Student: The target is a 2EXR domain-containing protein from Pleosporales: MTVEPRTVNAELTHQTPTDREYYLISSTLVPAVLQACREAQNHGLYQKAFSELAVHGHGAQYVWVDFATDTIDIGESMFDSFKPVASSIQHLRFAREMQAEWFYHTEVEDVKYFVNAKEIWVVPLDGLFSCVGATEEHYWPCGDESVFFIDPDNRERVFRGPDGEDEIDTMYGPKEGMSR

The starting nanobody, numbered sequentially along its chain, is: QVQLQESGGGTVQPGGSLKLSCSAAPEGGVRILIMGWFRQAPGQEREFVAGIRRKRGKAYYADSVKGRFTISRDNAMNAVYLQMNSVKAEDTAVYYCAAFLRYSYYLSASTADYWGQGTQVTVSS

In silico complex, binder last:
């Protein structure tokens, strides 16, 4: 039995915007093979993960993950909240406004916690053009060539590393001579 | 804060060549993404001439200078250079070094973050 790569949602959320208590949620369904067979669970195709982030009585208590193949999508969850489990994540996905002042100058430094990341997938909520410069300006533990930018308006469209940034720059980059 | 210092301005004959230099002194860990050159002739608005991404070296040129001017960088010296070849009377202007801290859709005077003092280039017979 082979494990297919998938994107696993693992986010921290709160009951109200002013609530300081965050708890784990996941919108990803439990793999069908785990539901059908106890023995498959015991042979380690998937493991229970992220229990360190769980709050008893609220949300998910863990998420089924194969860290070697699954991409972990934390959405807009704070990187600092994932610090206790960051070293387990090999394929990270997150969403941010890349040019927002807090992310650009401060929060992006916390990506360093994902010391074992082999790939990092970025959904730039402020548009693809916001990714130009990302591999020049920020540290990426997976290396620049393993950073991927997902078009927020067409999630099938993906740009890889510095060459991907150059492609985005060609499509949307500075155009001198435009009248204003 | 970024301090920019231009040098290399002067008088040059039409068809001649001149090389401008700009050194940057960024403070407090400020990271410059793009350095470039603008120019301003008397009675005109400041216009983009050329820019270069500091780390990756991709260059951008105004149409009026494309093929005649070349921008280059020396990251060890925190410097950029503008090689002006085949100069024309229309190239006479004060040339300003500029720094951009972020990528911008437009390389324009309104999007530049820091400016040098300027250096005069005069093209005359």
């Amino acid at each position: 039995m082979t494990v297919e790569p998938r994107t696993v949602n693992a986010e921290l959320t709160h009951q109200t915007p002013t609530d300081r208590e965050y708890y784990l949620i996941s919108s990803t369904l439990v793999p069908a093979v785990l539901q059908a067979c106890r023995e498959a669970q015991n042979h380690g195709l998937y493991q229970k993960a992220f229990s360190e982030l769980a709050v008893h009585g609220h949300g998910a208590q863990y998420v089924w993950v194969d860290f070697a193949t699954d991409t972990i999508d934390i959405g807009e969850s704070m990187f600092d909240s994932f610090k206790p489990v960051a070293s387990s994540i090999q394929h990270l996905r997150f969403a941010r406004e890349m040019q927002a002042e807090w992310f650009y100058h401060t929060e992006v430094e916390d990506v360093k916690y994902f010391v074992n990341a082999k790939e990092i997938w970025v959904v730039p909520l402020d548009g693809l053009f916001s990714c130009v410069g990302a591999t020049e300006e920020h540290y990426w533990p997976c290396g620049d060539e393993s950073v991927f930018f997902i078009d927020p308006d067409n999630r099938e469209r993906v740009f890889r590393g510095p060459d991907g940034e150059d492609e985005i720059d060609t499509m949307y980059g500075p155009k001198e001579g435009m009248s204003r | 804060q970024v301090q920019l210092q231009e040098s290399g301005g002067g008088t040059v004959q039409p068809g001649g060549s001149l090389k401008l230099s700009c050194s940057a002194a960024p403070e407090g860990g400020v990271r410059i993404l793009i350095m470039g050159w603008f120019r301003q002739a008397p009675g005109q608005e400041r216009e983009f001439v050329a820019g270069i991404r500091r780390k990756r070296g991709k260059a951008y040129y105004a149409d009026s200078v494309k093929g005649r001017f070349t921008i280059s960088r020396d990251n060890a010296m925190n410097a950029v250079y503008l090689q002006m070849n085949s100069v024309k009377a229309e190239d006479t202007a004060v040339y300003y070094c500029a720094a951009f801290l972020r990528y911008s859709y437009y390389l324009s005077a309104s999007t530049a973050d820091y400016w040098g003092q300027g250096t005069q280039v005069t093209v005359s017979s």

All structures and binding effects here are computed predictions, not experimental findings.

How do the binder replacements R102N and Y106A together change binding?

Tutor: They erode predicted binding. In the binder's CDR3, R102 forms a salt bridge with target E101, hydrogen-bonds to the backbone of target Q99 and rests against target Y104, while Y106 touches target M178. The variant has no reliable pose. Asparagine lacks arginine's charge and reach, and alanine has no ring, so either could contribute. The starting design remains the current lead.

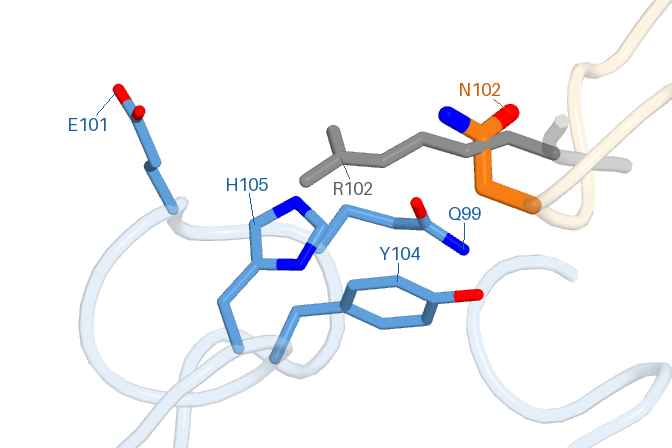
R102N near target Q99, E101, Y104 and H105, with the old side chain gray, the new one orange and target residues blue. Dashes in these pictures mark polar contacts in a single prediction; the description keeps to bonds found in a majority of the models.

Student: Would R54L with L101T make the binder worse or better?

Tutor: Better, in the model. Binder position 54, in CDR2, has no steady target contact with either side chain. In CDR3, L101 makes a backbone hydrogen bond to target Y104, whereas threonine only grazes target Y104 and E137. Nearby, binder R56 gains a salt bridge with target D163, and contacts around target E136 shift from CDR2 toward CDR1. The effect may be indirect, since the replaced residues' own contacts don't explain it. This variant becomes the current lead.

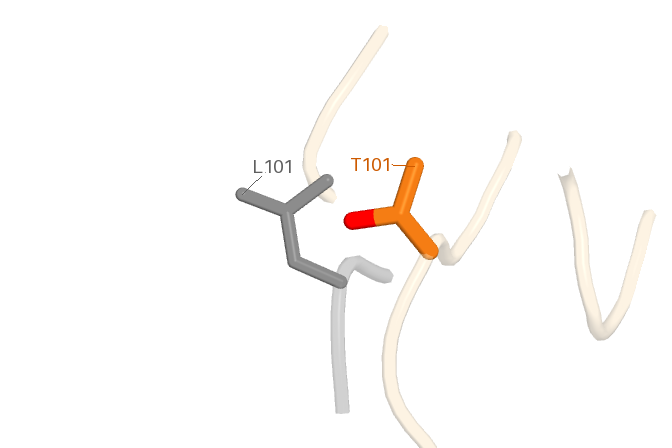
L101T, with no target residue close enough to be drawn.

Student: Do L33I and R102Y cost us anything?

Tutor: Yes, a great deal of predicted binding. Binder L33, in CDR1, lies against target E136, and R102 holds target Q99, E101 and Y104. After the replacements, the model cannot place the binder with confidence. Tyrosine cannot form the salt bridge, which seems a likelier cause than exchanging leucine for its isomer, though the two aren't separated. Neither is kept.

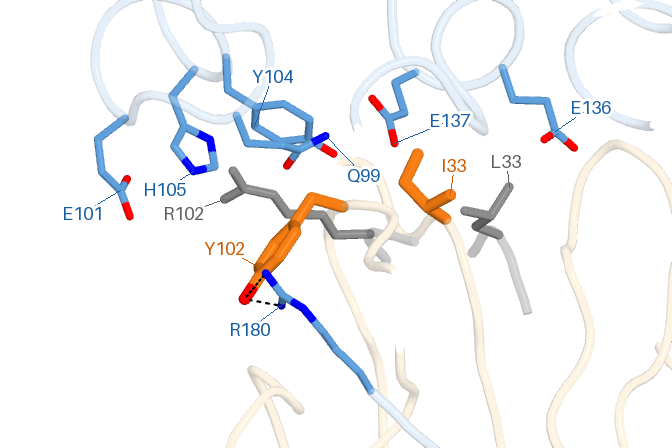
R102Y and L33I with target Q99, E101, Y104, H105, E136, E137 and R180.

Student: Do R53N and R102L make it a weaker binder?

Tutor: Yes, it is predicted to be far weaker, with no dependable pose. Binder R53, in CDR2, forms salt bridges with target E136, E165 and D166, and R102 pairs with target E101. Both replacements remove a positive charge facing acidic side chains, which probably explains the loss. The current lead stays.

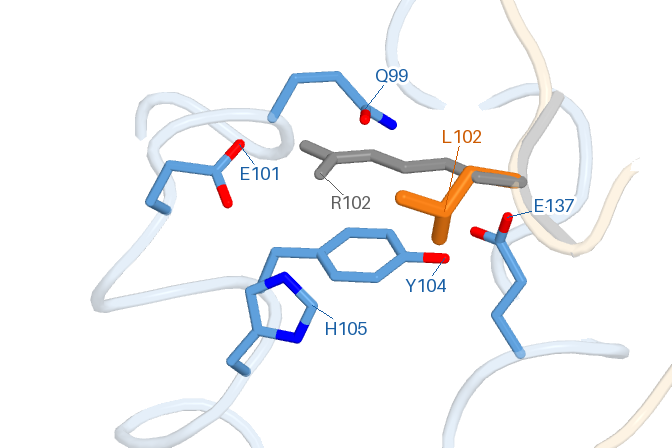
R102L, with the variant laid onto the earlier design's pose, near target Q99, E101, Y104, H105 and E137.

Student: Is the binder worse than the current lead after K58R and Y106S?

Tutor: No, it is expected to bind about the same. In CDR2, arginine reproduces lysine's salt bridge with target D169 and hydrogen bond to target T170, so either positive side chain seems to serve. Binder Y106 has no steady contact in the current lead, and serine merely brushes target P174. We carry neither forward.

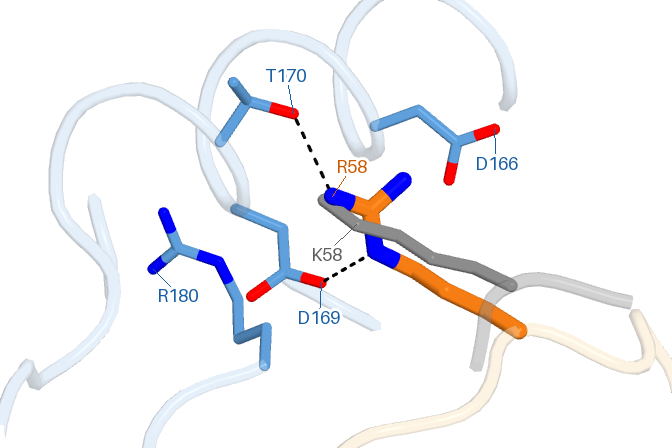
K58R beside target D166, D169, T170 and R180.

Student: Can you tell me whether binding gets worse or better with R53G and Y60R?

Tutor: Much worse, most likely. Glycine removes the side chain through which binder R53 pairs with the acidic patch. Binder Y60, also in CDR2, hydrogen-bonds to target D169 and lies against target P174, a fit arginine may not reproduce. No convincing pose emerges, so adding a positive charge at 60 apparently doesn't make up for what is removed. We keep the current lead.

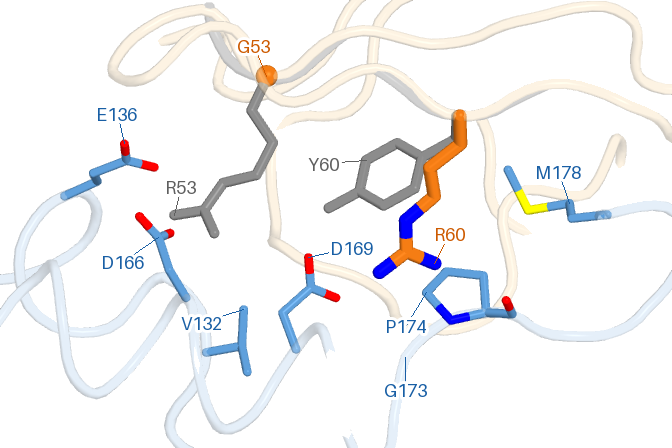
R53G and Y60R, laid onto the earlier design's pose, with target V132, E136, D166, D169, G173, P174 and M178.

Student: What do L33F and Y103H do to binding?

Tutor: They boost it, according to the prediction. The larger phenylalanine covers target E137 as well as E136. In CDR3, Y103 touches target F129, V132 and P174 and hydrogen-bonds to target D169. Histidine instead settles against target V132, G133, E136 and E137, hydrogen-bonding to both glutamates. Binder R102 also gains a hydrogen bond to target H105. A flat ring and a compact polar one plausibly suit this helical stretch, though they share the credit. This is now the current lead.

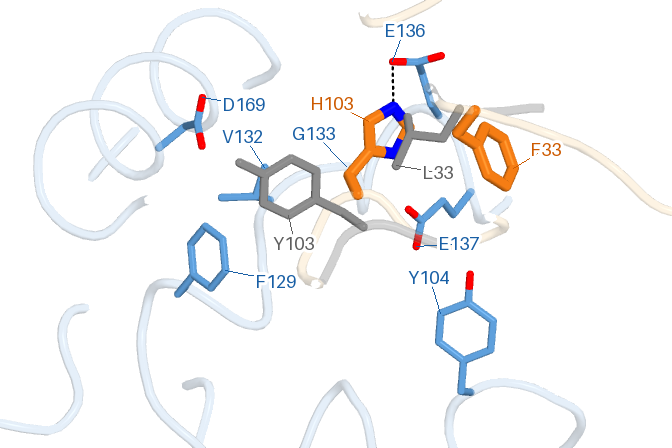
Y103H and L33F among target Y104, F129, V132, G133, E136, E137 and D169.

Student: Hypothetically, would Y106F with S108W be worse or better?

Tutor: Worse, as modelled. Binder residue 106 loses its hydroxyl and moves from target P174 to M178. Also in CDR3, S108 has no steady contact, while tryptophan lies along target M178, S179 and R180. The added contact with this target loop doesn't account for the decline, and the variant is set aside.

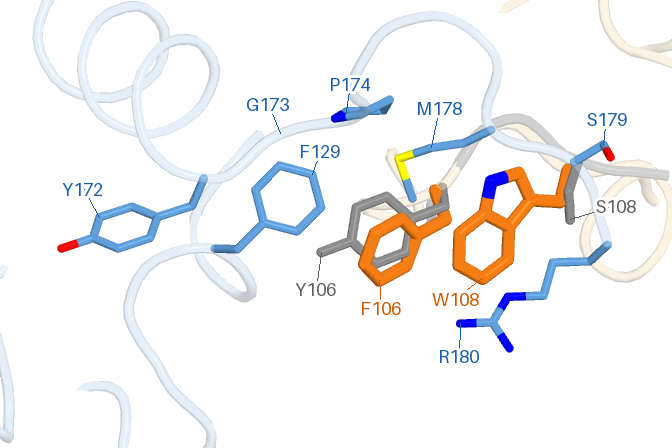
Y106F and S108W with target F129, Y172, G173, P174, M178, S179 and R180.

Student: Is there a cost to F33H and R102Y?

Tutor: Yes, the computed loss is large, and the pose becomes uncertain. Histidine puts a smaller, more polar ring where binder F33 covers target E136 and E137. Tyrosine again removes the charge that R102 offers target E101, a likely contributor. The current lead is unchanged.

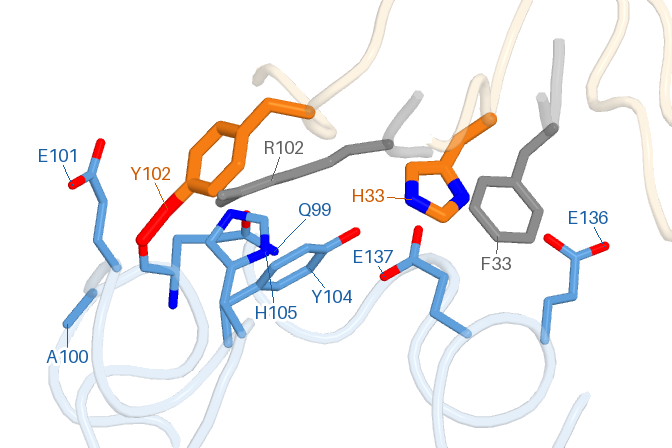
R102Y and F33H near target Q99, A100, E101, Y104, H105, E136 and E137.

Student: Do F33W and R56Y weaken the binder?

Tutor: Yes, greatly, the model suggests, and it finds no trustworthy pose. Binder R56 rests on target P162 and forms salt bridges with target D163 and D166, which neutral tyrosine cannot do. Tryptophan may also be too bulky for the place F33 occupies over target E136 and E137. Both are dropped.

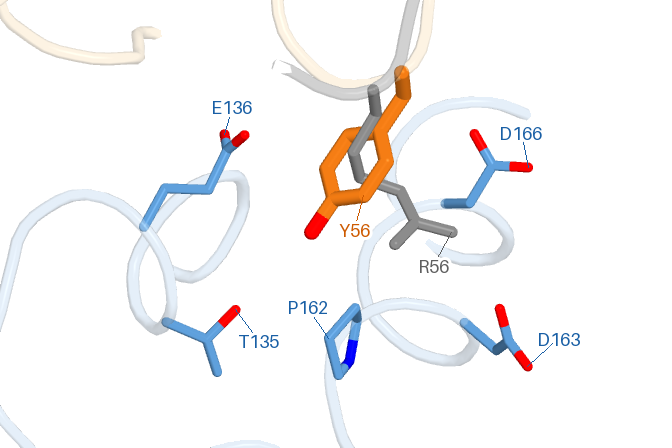
R56Y beside target T135, E136, P162, D163 and D166.

Student: Does the binder fall behind the current lead with S108W and D113N?

Tutor: No, predicted binding is about the same. The tryptophan reaches target R180, and binder S104 picks up contact with target Q99. Binder position 113, in CDR3, has no steady contact as aspartate or asparagine. The new contacts seem to add little, so the current lead stands.

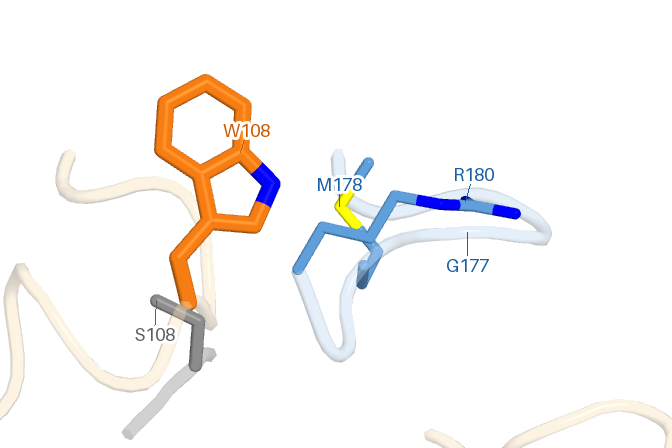
S108W near target G177, M178 and R180.

Student: Does binding get worse or better with R102N and H103Y?

Tutor: Far worse, most likely, with no well-defined pose. The replacements alter neighboring binder residues that grip target Q99, E101, Y104 and H105 on one side and E136 and E137 on the other. Earlier designs dock with tyrosine at 103, so I suspect the missing arginine more. Neither is retained.

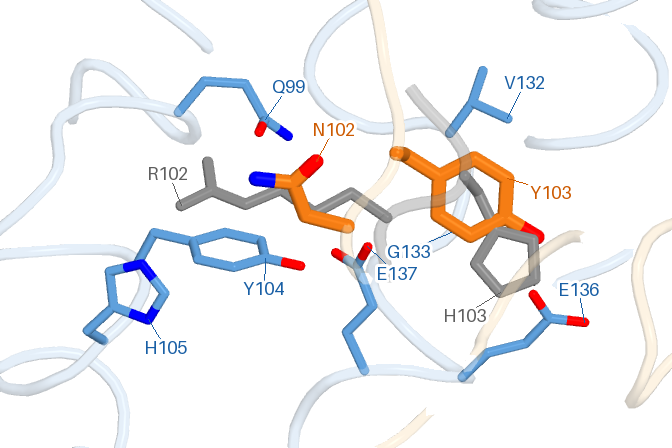
H103Y and R102N with target Q99, Y104, H105, V132, G133, E136 and E137.

Student: Briefly, how do R53K and R56H affect binding?

Tutor: They sharply erode it in the prediction. Lysine keeps binder R53's salt bridge with target D166. Histidine, shorter than arginine and mostly neutral, gives up R56's salt bridges with target D163 and D166 and hydrogen-bonds to target T135 and D144 instead. Binder K55 gains a salt bridge with target D144, but K58 loses its own with target D169. The new contacts apparently don't repay the old ones, and we stay with the current lead.

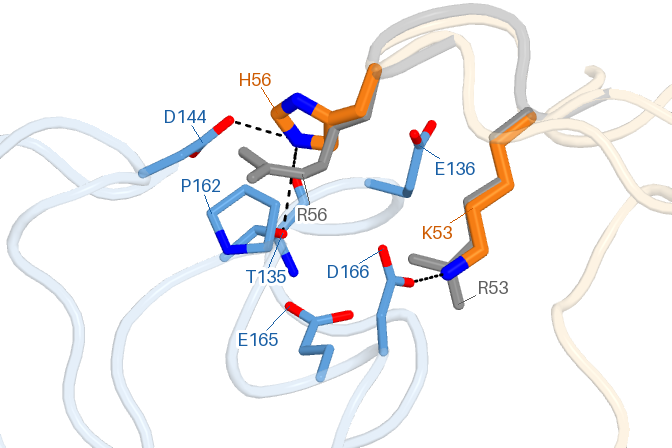
R56H and R53K, with the old binder laid onto the new pose, near target T135, E136, D144, P162, E165 and D166.

Student: Would S108W with A109S make it worse or better?

Tutor: Better, by the model's account. Neither original CDR3 residue has a steady contact. Tryptophan now lies along target P174, K175 and E176, while serine just skims target R180. Binder S104 gains a hydrogen bond to the backbone of target F129, although R53 loses its salt bridge with target D166. Since S108W brings no predicted gain in its other pairings, the benefit may depend on its neighbors and where the ring lands. This variant becomes the current lead.

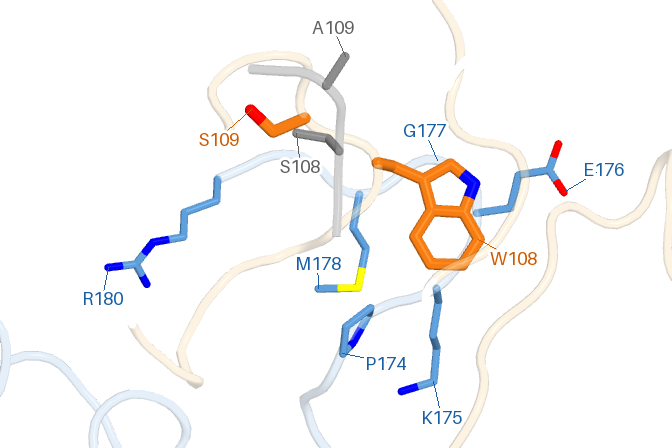
S108W and A109S beside target P174, K175, E176, G177, M178 and R180.

Student: Do H103Y and Y105D cost any binding?

Tutor: Yes, a large loss is predicted. Tyrosine keeps binder H103's contacts with target V132, G133, E136 and E137. Binder Y105 only lightly touches target F129, P174 and R180, and aspartate makes no steady contact. Binder R102 and S104 also lose hydrogen bonds to target H105 and F129, respectively. These changes hardly explain so large a drop, but a negative charge near an acidic surface may be unfavorable. The current lead holds.

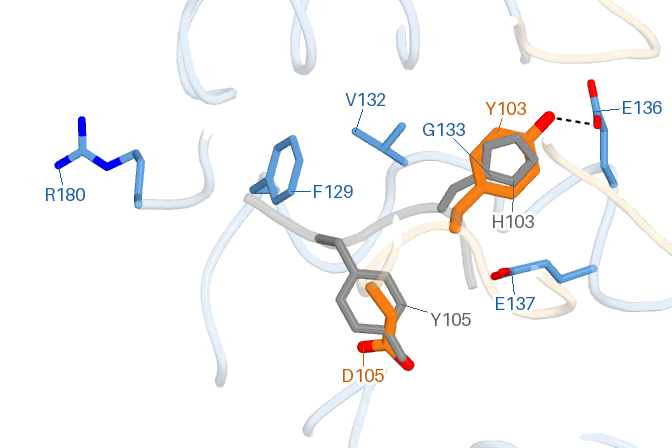
H103Y and Y105D with target F129, V132, G133, E136, E137 and R180.

Student: Do R102L and H103Y make a weaker binder?

Tutor: Yes, much weaker in the model, and the pose shifts. Leucine still touches target Y104 but loses arginine's salt bridge and hydrogen bonds. Tyrosine leaves target E136 and E137 and only grazes target Q99 and V132. Hydrophobic contact alone seems insufficient at binder position 102. The variant is not kept.

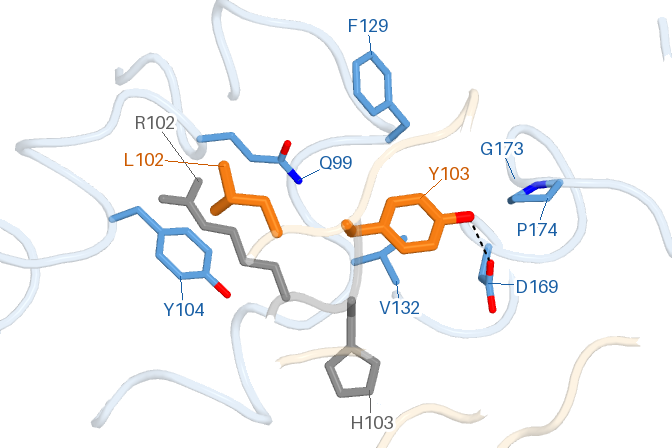
H103Y and R102L near target Q99, Y104, F129, V132, D169, G173 and P174.

Student: Which design is best overall?

Tutor: The one carrying L33F, R54L, L101T, Y103H, S108W and A109S. It has a confidently modelled interface and is predicted to bind far better than the start.

Its sequence is: QVQLQESGGGTVQPGGSLKLSCSAAPEGGVRIFIMGWFRQAPGQEREFVAGIRLKRGKAYYADSVKGRFTISRDNAMNAVYLQMNSVKAEDTAVYYCAAFTRHSYYLWSSTADYWGQGTQVTVSS

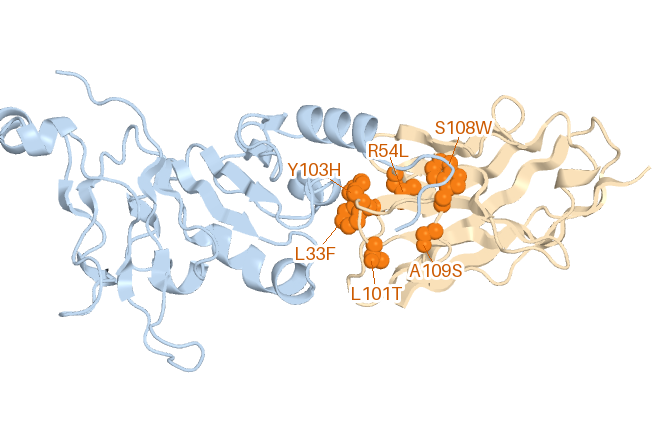
The final complex, with the target pale blue, the binder pale orange and side chains that differ from the start as orange spheres.

Student: So what does this target want from a binder?

Tutor: The predictions favor positive side chains facing its acidic residues. Binder R102 pairs with target E101 and also holds target Q99, Y104 and H105. Binder R56 pairs with target D163 and D166, while R53 and K58 meet target D169, supported by a hydrogen bond from binder Y60. Position 58 appears to accept arginine too.

They also favor well-fitted rings: binder F33 and H103 against target E136 and E137, and W108, alongside S109, on the target loop from P174 to E176. Binder S104 adds a hydrogen bond to the backbone of target F129.

They disfavor giving up the arginines at binder positions 53, 56 and 102, and possibly adding an acid at 105. Every replacement comes paired with another, so these preferences remain inferences, best supported at 102, where every variant lacking arginine is predicted to bind worse.